# Editing a minibinder against a flavodoxin-like protein

The target is a flavodoxin-like domain-containing protein from Companilactobacillus.

Target sequence: MKTMILYYSWSGTTAQAANLMQKVTDGDLVELKVANGTFSDNINETSDLAKKQRELDDLPTLMNKIPDLKGYDLILIGGPVWSGLVSTPVRSLLEQISEFKGTVIPFYTSVGSDQNYEDDFKKFGGKLKIEKGLRMTSYSSEKEEASKLKNWFNSYKE

Starting binder sequence: GKTFKVKLGKLHYSVTLTKSGKYLIIMAYDKDNPGDPAFFLYNLKTKKLKQSKGYPKSEKPIVIVANVDKDNPALAKKVRKVIKKIQKQ

Predicted starting complex, target first:
């Protein structure tokens, strides 16, 4: 099973989750980048800006080219929960990969509520074949998360 | 009132003592997750810890006076114990 891992992380927590996912799946790993200065160092200012981006449908431009997805069976898309929703850089990705025919599975890091994330992801994923996502909590240790991912992936391959 | 801030493990915590002196309001957050904090209410008398869906509405947000520096090490130690309790849930 050829696996691509695409992720966005603003401050590194989701990047750590994506690296763990890569170790478990042996997938190709690509970080999504936005232009320097797109988001403030202030968490509240970033939350406010993301809200405006969502409301105005004015999503941040991804600075890197998305790899050719031909030949991949599975795309794992990682992102942090922003205000209970998909982060705006991940929404930008979803617009760019609408032609992908394989399976898409979101994985996401959260602290508070994540009740709307997978619904939001499916809303903006459109025609993509989106399966049940993986919530990774910031409370869990790296060892606990690695064990969950291993069990998930072994089960998924069967 | 002052907010006492702690980083323990992966998360940051903002802790506020209510004006009543009855509760600690604890907000856990990660910079990677703007707009996605977790809220907890700790009753200082009963020692019960409760996670709240949002900012604890039953204790209306009030400007709080709390010692957030070295001048109150007993409070700082208590707060760290409560945060460790949160992390073990």
């Amino acid at each position: 099973m050829k696996t691509m891992i695409l992720y966005y992380s603003w401050s590194g927590t989701t990047a750590q989750a994506a690296n763990l996912m890569q170790k478990v799946t042996d997938g190709d790993l690509v970080e999504l980048k936005v232009a320097n200065g797109t988001f403030s160092d202030n968490i509240n200012e970033t939350s406010d800006l993301a809200k405006k981006q969502r409301e105005l449908d004015d999503l941040p431009t991804l600075m890197n080219k998305i790899p050719d997805l031909k030949g991949y069976d599975l795309i794992l898309i990682g992102g942090p929960v922003w205000s209970g929703l998909v982060s705006t850089p991940v929404r930008s990705l979803l617009e760019q990969i609408s032609e992908f025919k394989g399976t898409v599975i979101p994985f996401y890091t959260s602290v508070g509520s994540d009740q709307n994330y997978e619904d939001d992801f499916k809303k903006f994923g459109g025609k993509l074949k989106i399966e049940k996502g993986l919530r990774m909590t910031s409370y869990s240790s790296e060892k606990e998360e690695a064990s969950k991912l291993k069990n998930w992936f072994n089960s998924y391959k069967e | 009132g002052k907010t006492f801030k702690v980083k323990l493990g992966k998360l940051h915590y903002s802790v506020t003592l209510t004006k009543s002196g009855k509760y600690l309001i604890i907000m856990a957050y990660d910079k990677d997750n703007p707009g996605d904090p977790a809220f907890f209410l700790y009753n200082l008398k009963t020692k019960k810890l409760k996670q709240s869906k949002g900012y604890p509405k039953s204790e209306k947000p009030i400007v709080i006076v709390a010692n957030v520096d070295k001048d109150n090490p007993a409070l700082a130690k208590k707060v760290r114990k409560v945060i460790k309790k949160i992390q073990k849930q």

None of these binders has been made or tested; all structures and binding effects are computed predictions.

## The binder's loop and the target surface around it

Step 1. Does changing binder aspartate 30 to proline and aspartate 36 to lysine strengthen predicted binding?

Result: No, predicted binding gets far weaker. In the parent sequence, Asp30 hydrogen-bonds to target Thr13, and Asp36 to the backbone of target Val111 and Gly112. The variant cannot be placed reliably. Proline lacks a polar side chain and lysine reverses the charge, so either could disrupt these bonds.

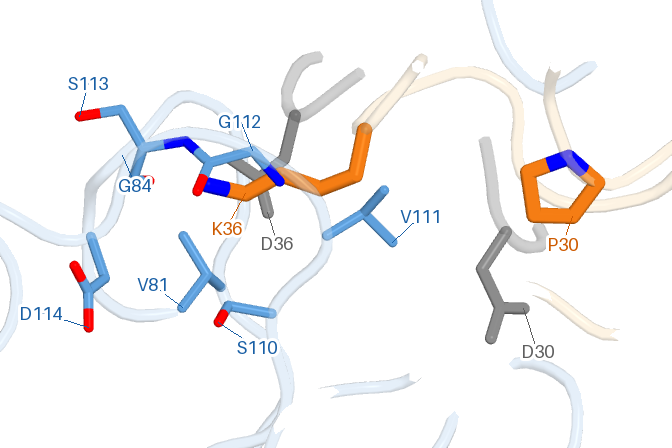
Aspartate 30 to proline and aspartate 36 to lysine, overlaid on the parent's pose, with old side chains gray, new ones orange, and target residues including Val111 and Gly112 blue. Dashes in these pictures mark polar contacts in a single prediction; the text follows the consensus of the predictions, so the two can differ.

Step 2. Does changing binder lysine 10 to arginine and aspartate 32 to glutamate raise, lower or preserve modelled binding?

Result: It raises modelled binding, and both edits enter the parent sequence. Lys10 only grazes the target, whereas Arg10 rests against target Gly12 and Thr13 and hydrogen-bonds to Gln16. Glu32 keeps aspartate's hydrogen bonds within target Ser9 to Thr14, adding bonds to the Ser11 side chain and Gly12 backbone. Longer reach may help at either position.

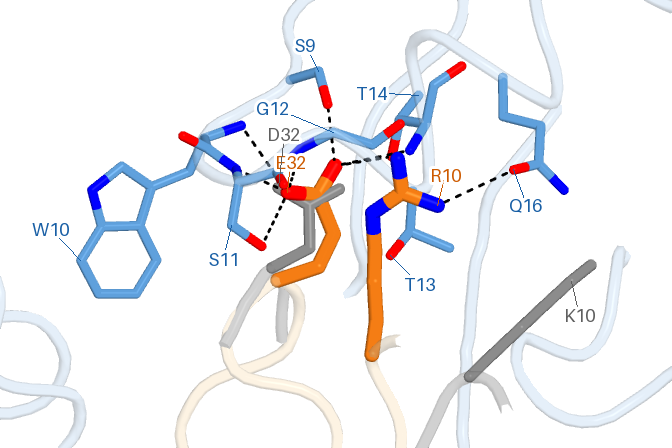
Lysine 10 to arginine and aspartate 32 to glutamate, beside target Ser9 through Thr14 and Gln16.

Step 3. Does changing binder leucine 11 to isoleucine and isoleucine 86 to methionine raise computed binding?

Result: It doesn't; computed binding is about flat, and the parent sequence stays. Like leucine, Ile11 lies against target Ser138 and Tyr139, suggesting that either shape fits. Met86 gives up isoleucine's contact with target Tyr139 at little apparent cost.

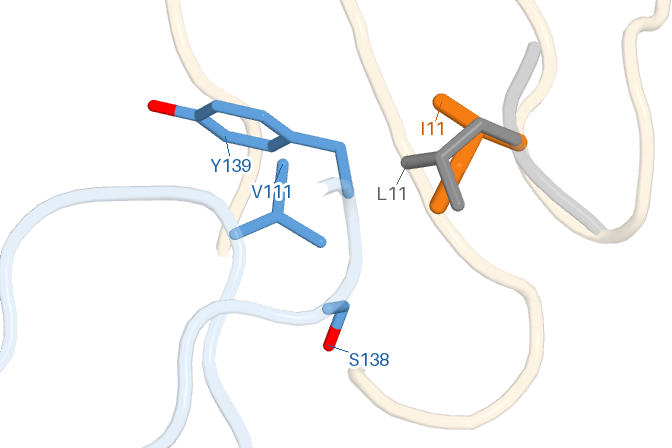
Leucine 11 to isoleucine, beside target Val111, Ser138 and Tyr139.

## The target backbone at Val81 and Thr109

Step 4. Is changing binder asparagine 33 to serine and glutamine 87 to leucine an upgrade?

Result: Yes, a predicted upgrade, and both edits carry forward. Ser33 keeps the hydrogen bonds to the backbone of target Val81 and Thr109 but loses asparagine's contacts with Val111 and Ser138. Gln87 brushes the target, while Leu87 makes no lasting contact. Elsewhere, binder Asp30, Lys31 and Asn72 gain hydrogen bonds to target Ser138, Asp41 and Tyr139, respectively, so the benefit may be indirect.

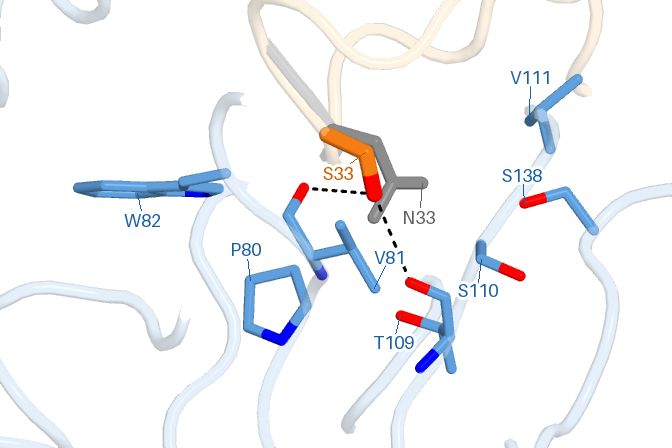
Asparagine 33 to serine, beside target Val81, Thr109 and Ser138.

Step 5. Does changing binder tyrosine 13 to phenylalanine and serine 33 to asparagine strengthen predicted binding?

Result: No, predicted binding gets weaker. Neither ring at binder position 13 engages the target steadily. Asn33 keeps serine's bonds and adds contact with target Val111. However, binder Asp30 and Asn72 lose their hydrogen bonds to target Ser138 and Tyr139, which may explain the decline.

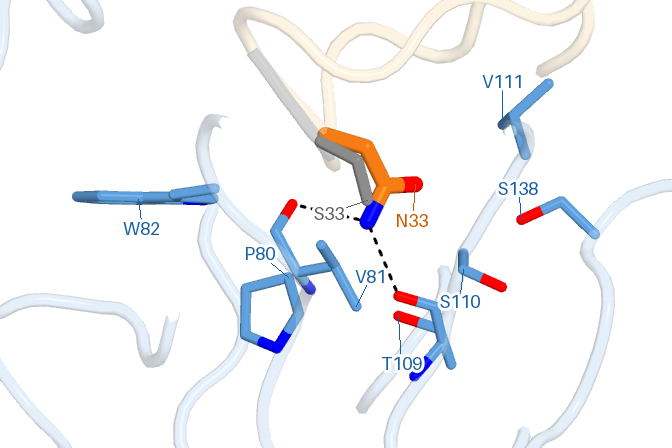
Serine 33 to asparagine, beside target Val81, Thr109 and Val111.

Step 6. Does changing binder serine 33 to asparagine and serine 58 to aspartate raise, lower or preserve modelled binding?

Result: It lowers modelled binding sharply. Asn33 again keeps its bonds and touches target Val111, while binder position 58 has no stable contact before or after. Binder Lys31 loses its bond to the target Asp41 backbone, and Asn72 its bond to target Tyr139. These losses do not clearly explain so large a drop.

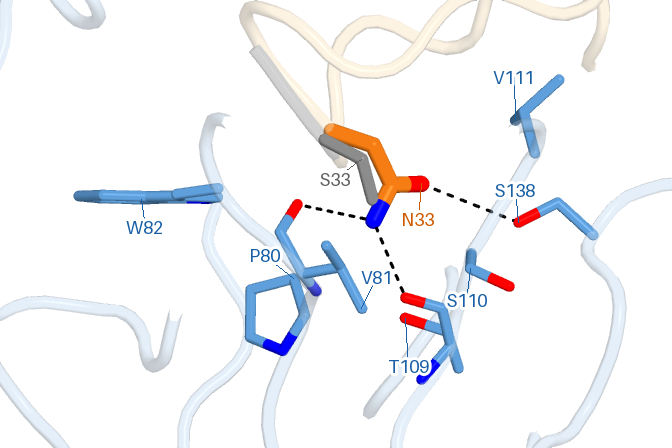
Serine 33 to asparagine, with target Val81, Trp82 and Thr109.

## Around target Trp10 and Thr13

Step 7. Does changing binder lysine 31 to phenylalanine and alanine 74 to glycine raise computed binding?

Result: It doesn't; it lowers computed binding. Lys31 lies against target Trp10 and Ser11 and forms a salt bridge with Asp41. Uncharged Phe31 cannot form that bridge and only skims the patch. Gly74 loses alanine's faint target contact and may also loosen the binder's helix.

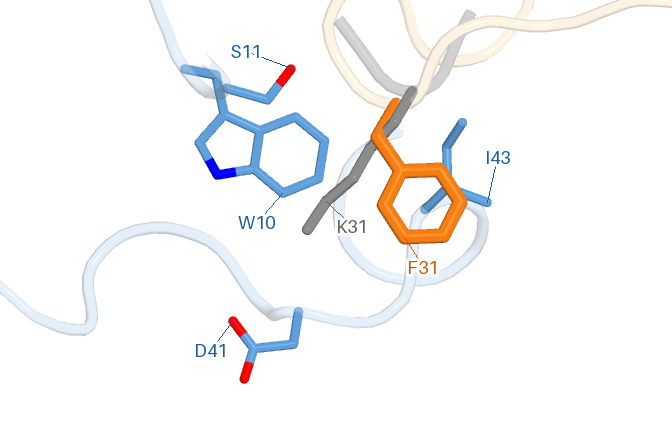
Lysine 31 to phenylalanine, beside target Trp10, Ser11 and Asp41.

Step 8. Is changing binder arginine 10 to tryptophan and glutamate 32 to alanine an upgrade?

Result: No, a large predicted downgrade. No dependable bound arrangement emerges. Alanine removes the carboxylate that accepts hydrogen bonds from target Ser9 to Thr14, and bulky tryptophan replaces the arginine bonded to target Gln16. Losing the carboxylate is a plausible cause, but the effects cannot be separated.

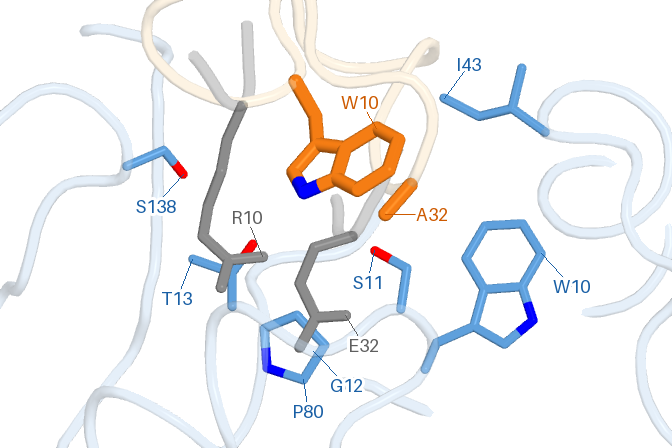
Arginine 10 to tryptophan and glutamate 32 to alanine, overlaid on the parent's pose near target Trp10 through Thr13.

Step 9. Does changing binder proline 34 to tryptophan and aspartate 36 to glutamate strengthen predicted binding?

Result: No, predicted binding gets far weaker, and the variant's placement is uncertain. Pro34 nestles among target Trp10, Ile43, Ser47 and Trp82, where tryptophan may be too large. Asp36 bonds to the backbone of target Val111 and Gly112, which the longer glutamate may overshoot.

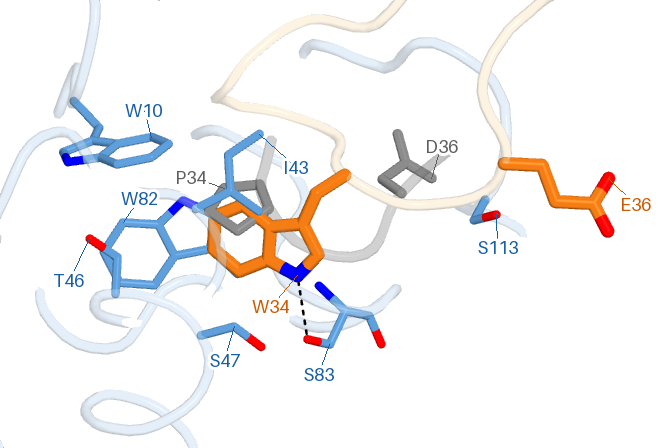
Proline 34 to tryptophan and aspartate 36 to glutamate, with target Trp10, Ile43, Trp82 and Ser113.

Step 10. Does changing binder aspartate 30 to alanine and alanine 74 to histidine raise, lower or preserve modelled binding?

Result: It lowers modelled binding greatly. Ala30 cannot make aspartate's hydrogen bonds to target Thr13 and Ser138, and His74 lacks even alanine's light touch on the target. Binder Tyr29 also leaves target Ile43, and binder Asn72 leaves target Tyr139. These losses probably outweigh a new contact between binder Leu87 and that tyrosine.

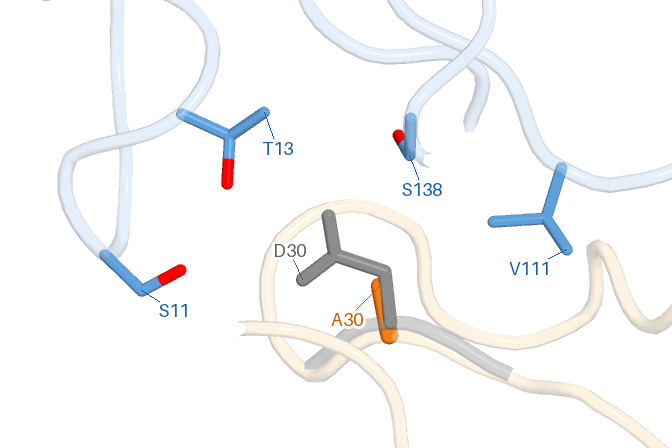
Aspartate 30 to alanine, beside target Thr13, Val111 and Ser138.

## Binder positions 28 to 37 and their partners

Step 11. Does changing binder serine 33 to asparagine and asparagine 43 to aspartate raise computed binding?

Result: It does; computed binding improves, and both edits join the parent sequence. Asn33 bonds to the same target backbone as serine, and neither residue at binder position 43 contacts the target consistently. Binder Arg10, Pro34 and Ala74 gain contacts with target Ser138, Thr46 and Tyr139, respectively. The binder may sit more snugly, but the edited residues' own contacts do not explain the gain.

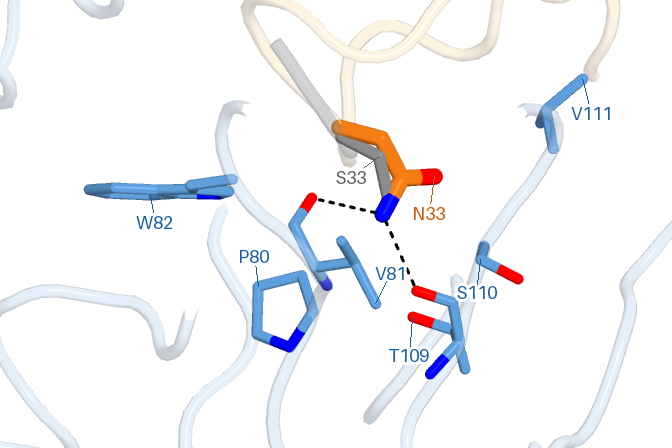
Serine 33 to asparagine, near target Pro80, Val81 and Thr109.

Step 12. Is changing binder glutamate 32 to aspartate and proline 37 to glutamate an upgrade?

Result: No, a large predicted downgrade. The shorter Asp32 loses the hydrogen bonds to the target's Ser11 side chain and Gly12 backbone. Binder position 37 hardly meets the target either way, though removing proline may make the loop floppier. Both edits could contribute.

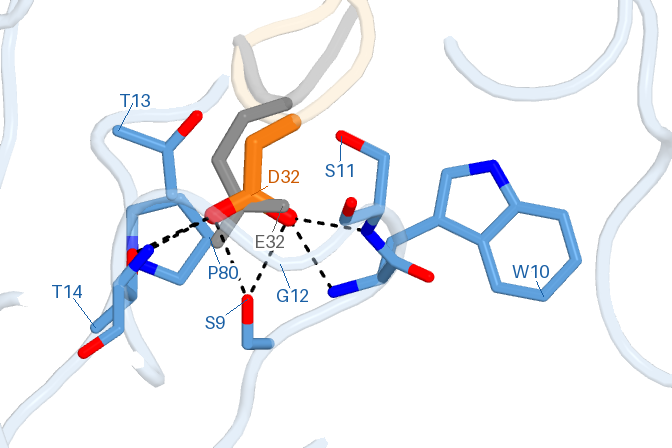
Glutamate 32 to aspartate, beside target Ser9 through Thr14.

Step 13. Does changing binder aspartate 30 to tyrosine and lysine 31 to glutamine strengthen predicted binding?

Result: No, predicted binding gets much weaker. Tyr30 presses against target Thr13, Val111 and Ser138 but lacks aspartate's hydrogen bond to Thr13. Gln31 keeps the bond to the target Asp41 backbone but not the salt bridge, and binder Arg10 loses its target contacts. Extra packing seems a poor trade for these polar interactions.

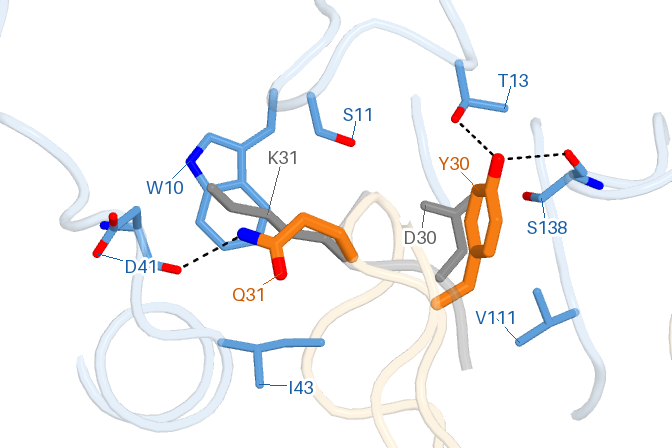
Aspartate 30 to tyrosine and lysine 31 to glutamine, with target Trp10, Thr13 and Asp41.

Step 14. Does changing binder arginine 10 to asparagine and glutamate 32 to aspartate raise, lower or preserve modelled binding?

Result: It lowers modelled binding steeply. Asn10 still bonds to target Gln16 but no longer leans on Thr13. Asp32 gains a bond to the target Thr13 backbone, yet again misses the Ser11 side chain and Gly12 backbone bonds. Binder Asn72, Ala74 and Leu75 also lose interactions with target Tyr139. Shorter side chains appear to suit this patch less well.

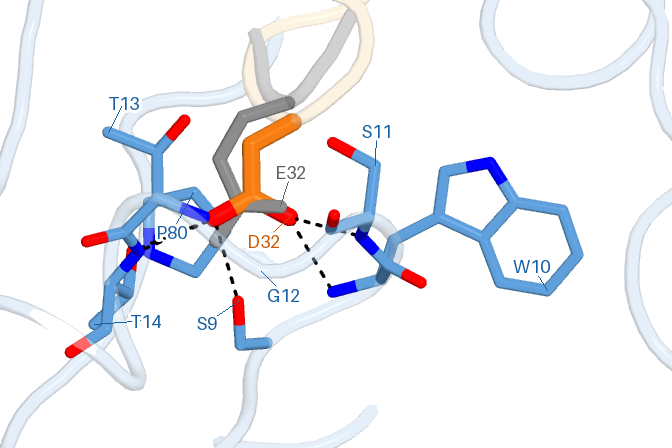
Glutamate 32 to aspartate, with target Ser11, Gly12, Thr13 and Pro80.

Step 15. Does changing binder lysine 31 to arginine and asparagine 33 to serine raise computed binding?

Result: It doesn't; it lowers computed binding. Ser33 preserves the bonds to target Val81 and Thr109. Arg31 keeps the positive charge but loses the salt bridge to target Asp41 and only brushes Trp10 and Ser11, suggesting that lysine's shape matters too.

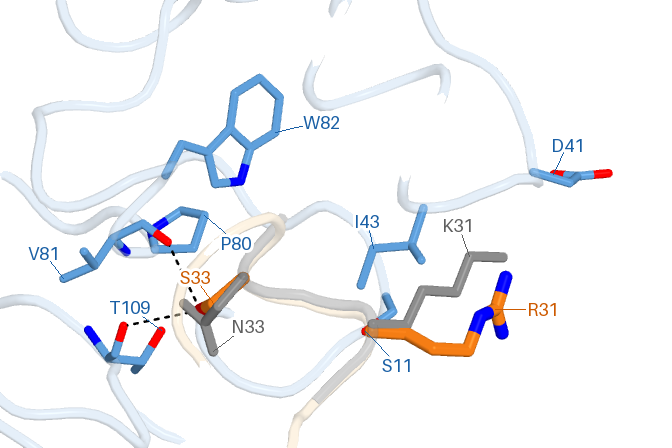
Lysine 31 to arginine and asparagine 33 to serine, with target Asp41, Val81 and Thr109.

Step 16. Is changing binder alanine 28 to threonine and aspartate 30 to lysine an upgrade?

Result: No, a large predicted downgrade, with no trustworthy model of the complex. Ala28 just reaches target Val111, where branched threonine might be crowded. Lys30 replaces the hydrogen-bond acceptor for target Thr13 with a long, positive side chain. Either edit could unseat the loop.

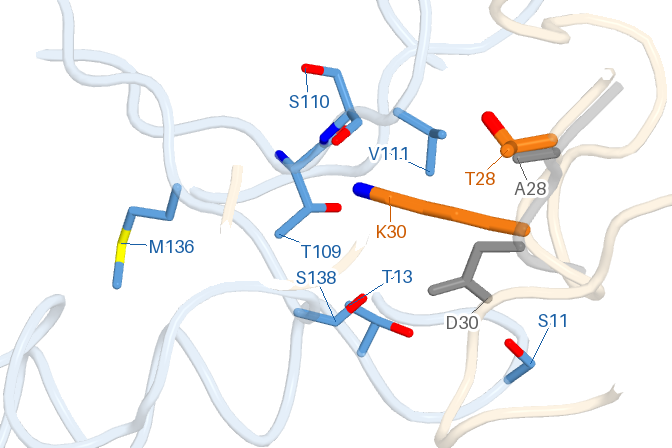
Alanine 28 to threonine and aspartate 30 to lysine, overlaid on the parent's pose near target Thr13 and Val111.

## The whole interface

The best design comes from step 11 and is predicted to bind far better than the start. It carries lysine 10 to arginine, aspartate 32 to glutamate, asparagine 43 to aspartate and glutamine 87 to leucine, with position 33 back at asparagine.

Final binder sequence: GKTFKVKLGRLHYSVTLTKSGKYLIIMAYDKENPGDPAFFLYDLKTKKLKQSKGYPKSEKPIVIVANVDKDNPALAKKVRKVIKKILKQ

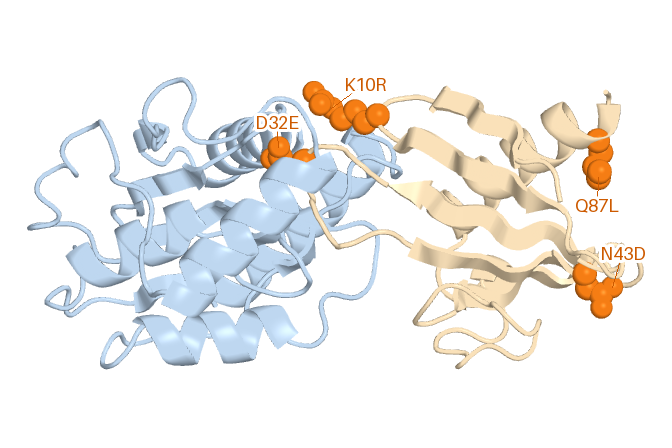
The final complex, with the target pale blue, the binder pale orange, and side chains that differ from the start as orange spheres.

What does this target want from a binder?

Every step pairs two edits, so preferences at single positions are inferences. The predictions favor a closely fitted polar loop. Binder Glu32 reaches hydroxyls and backbone groups along target Ser9 to Thr14, binder Asp30 bonds to target Thr13, and binder Lys31 pairs with target Asp41. Compact Pro34 fits against target Trp10 and Trp82, and short, acidic Asp36 meets the target backbone around Gly112. At binder position 33, both asparagine and serine bond to the target backbone, and neither is consistently better.

Outside that loop, the predictions favor Arg10 beside target Thr13 and Gln16, and accept leucine or isoleucine at binder position 11. The hydrogen bond from binder Asn72 to target Tyr139 looks worth keeping, since several poorer variants lose it. The predictions disfavor designs that remove or reverse the loop's charges, shorten Glu32, swap Lys31 even for arginine, or replace the loop's prolines with larger residues.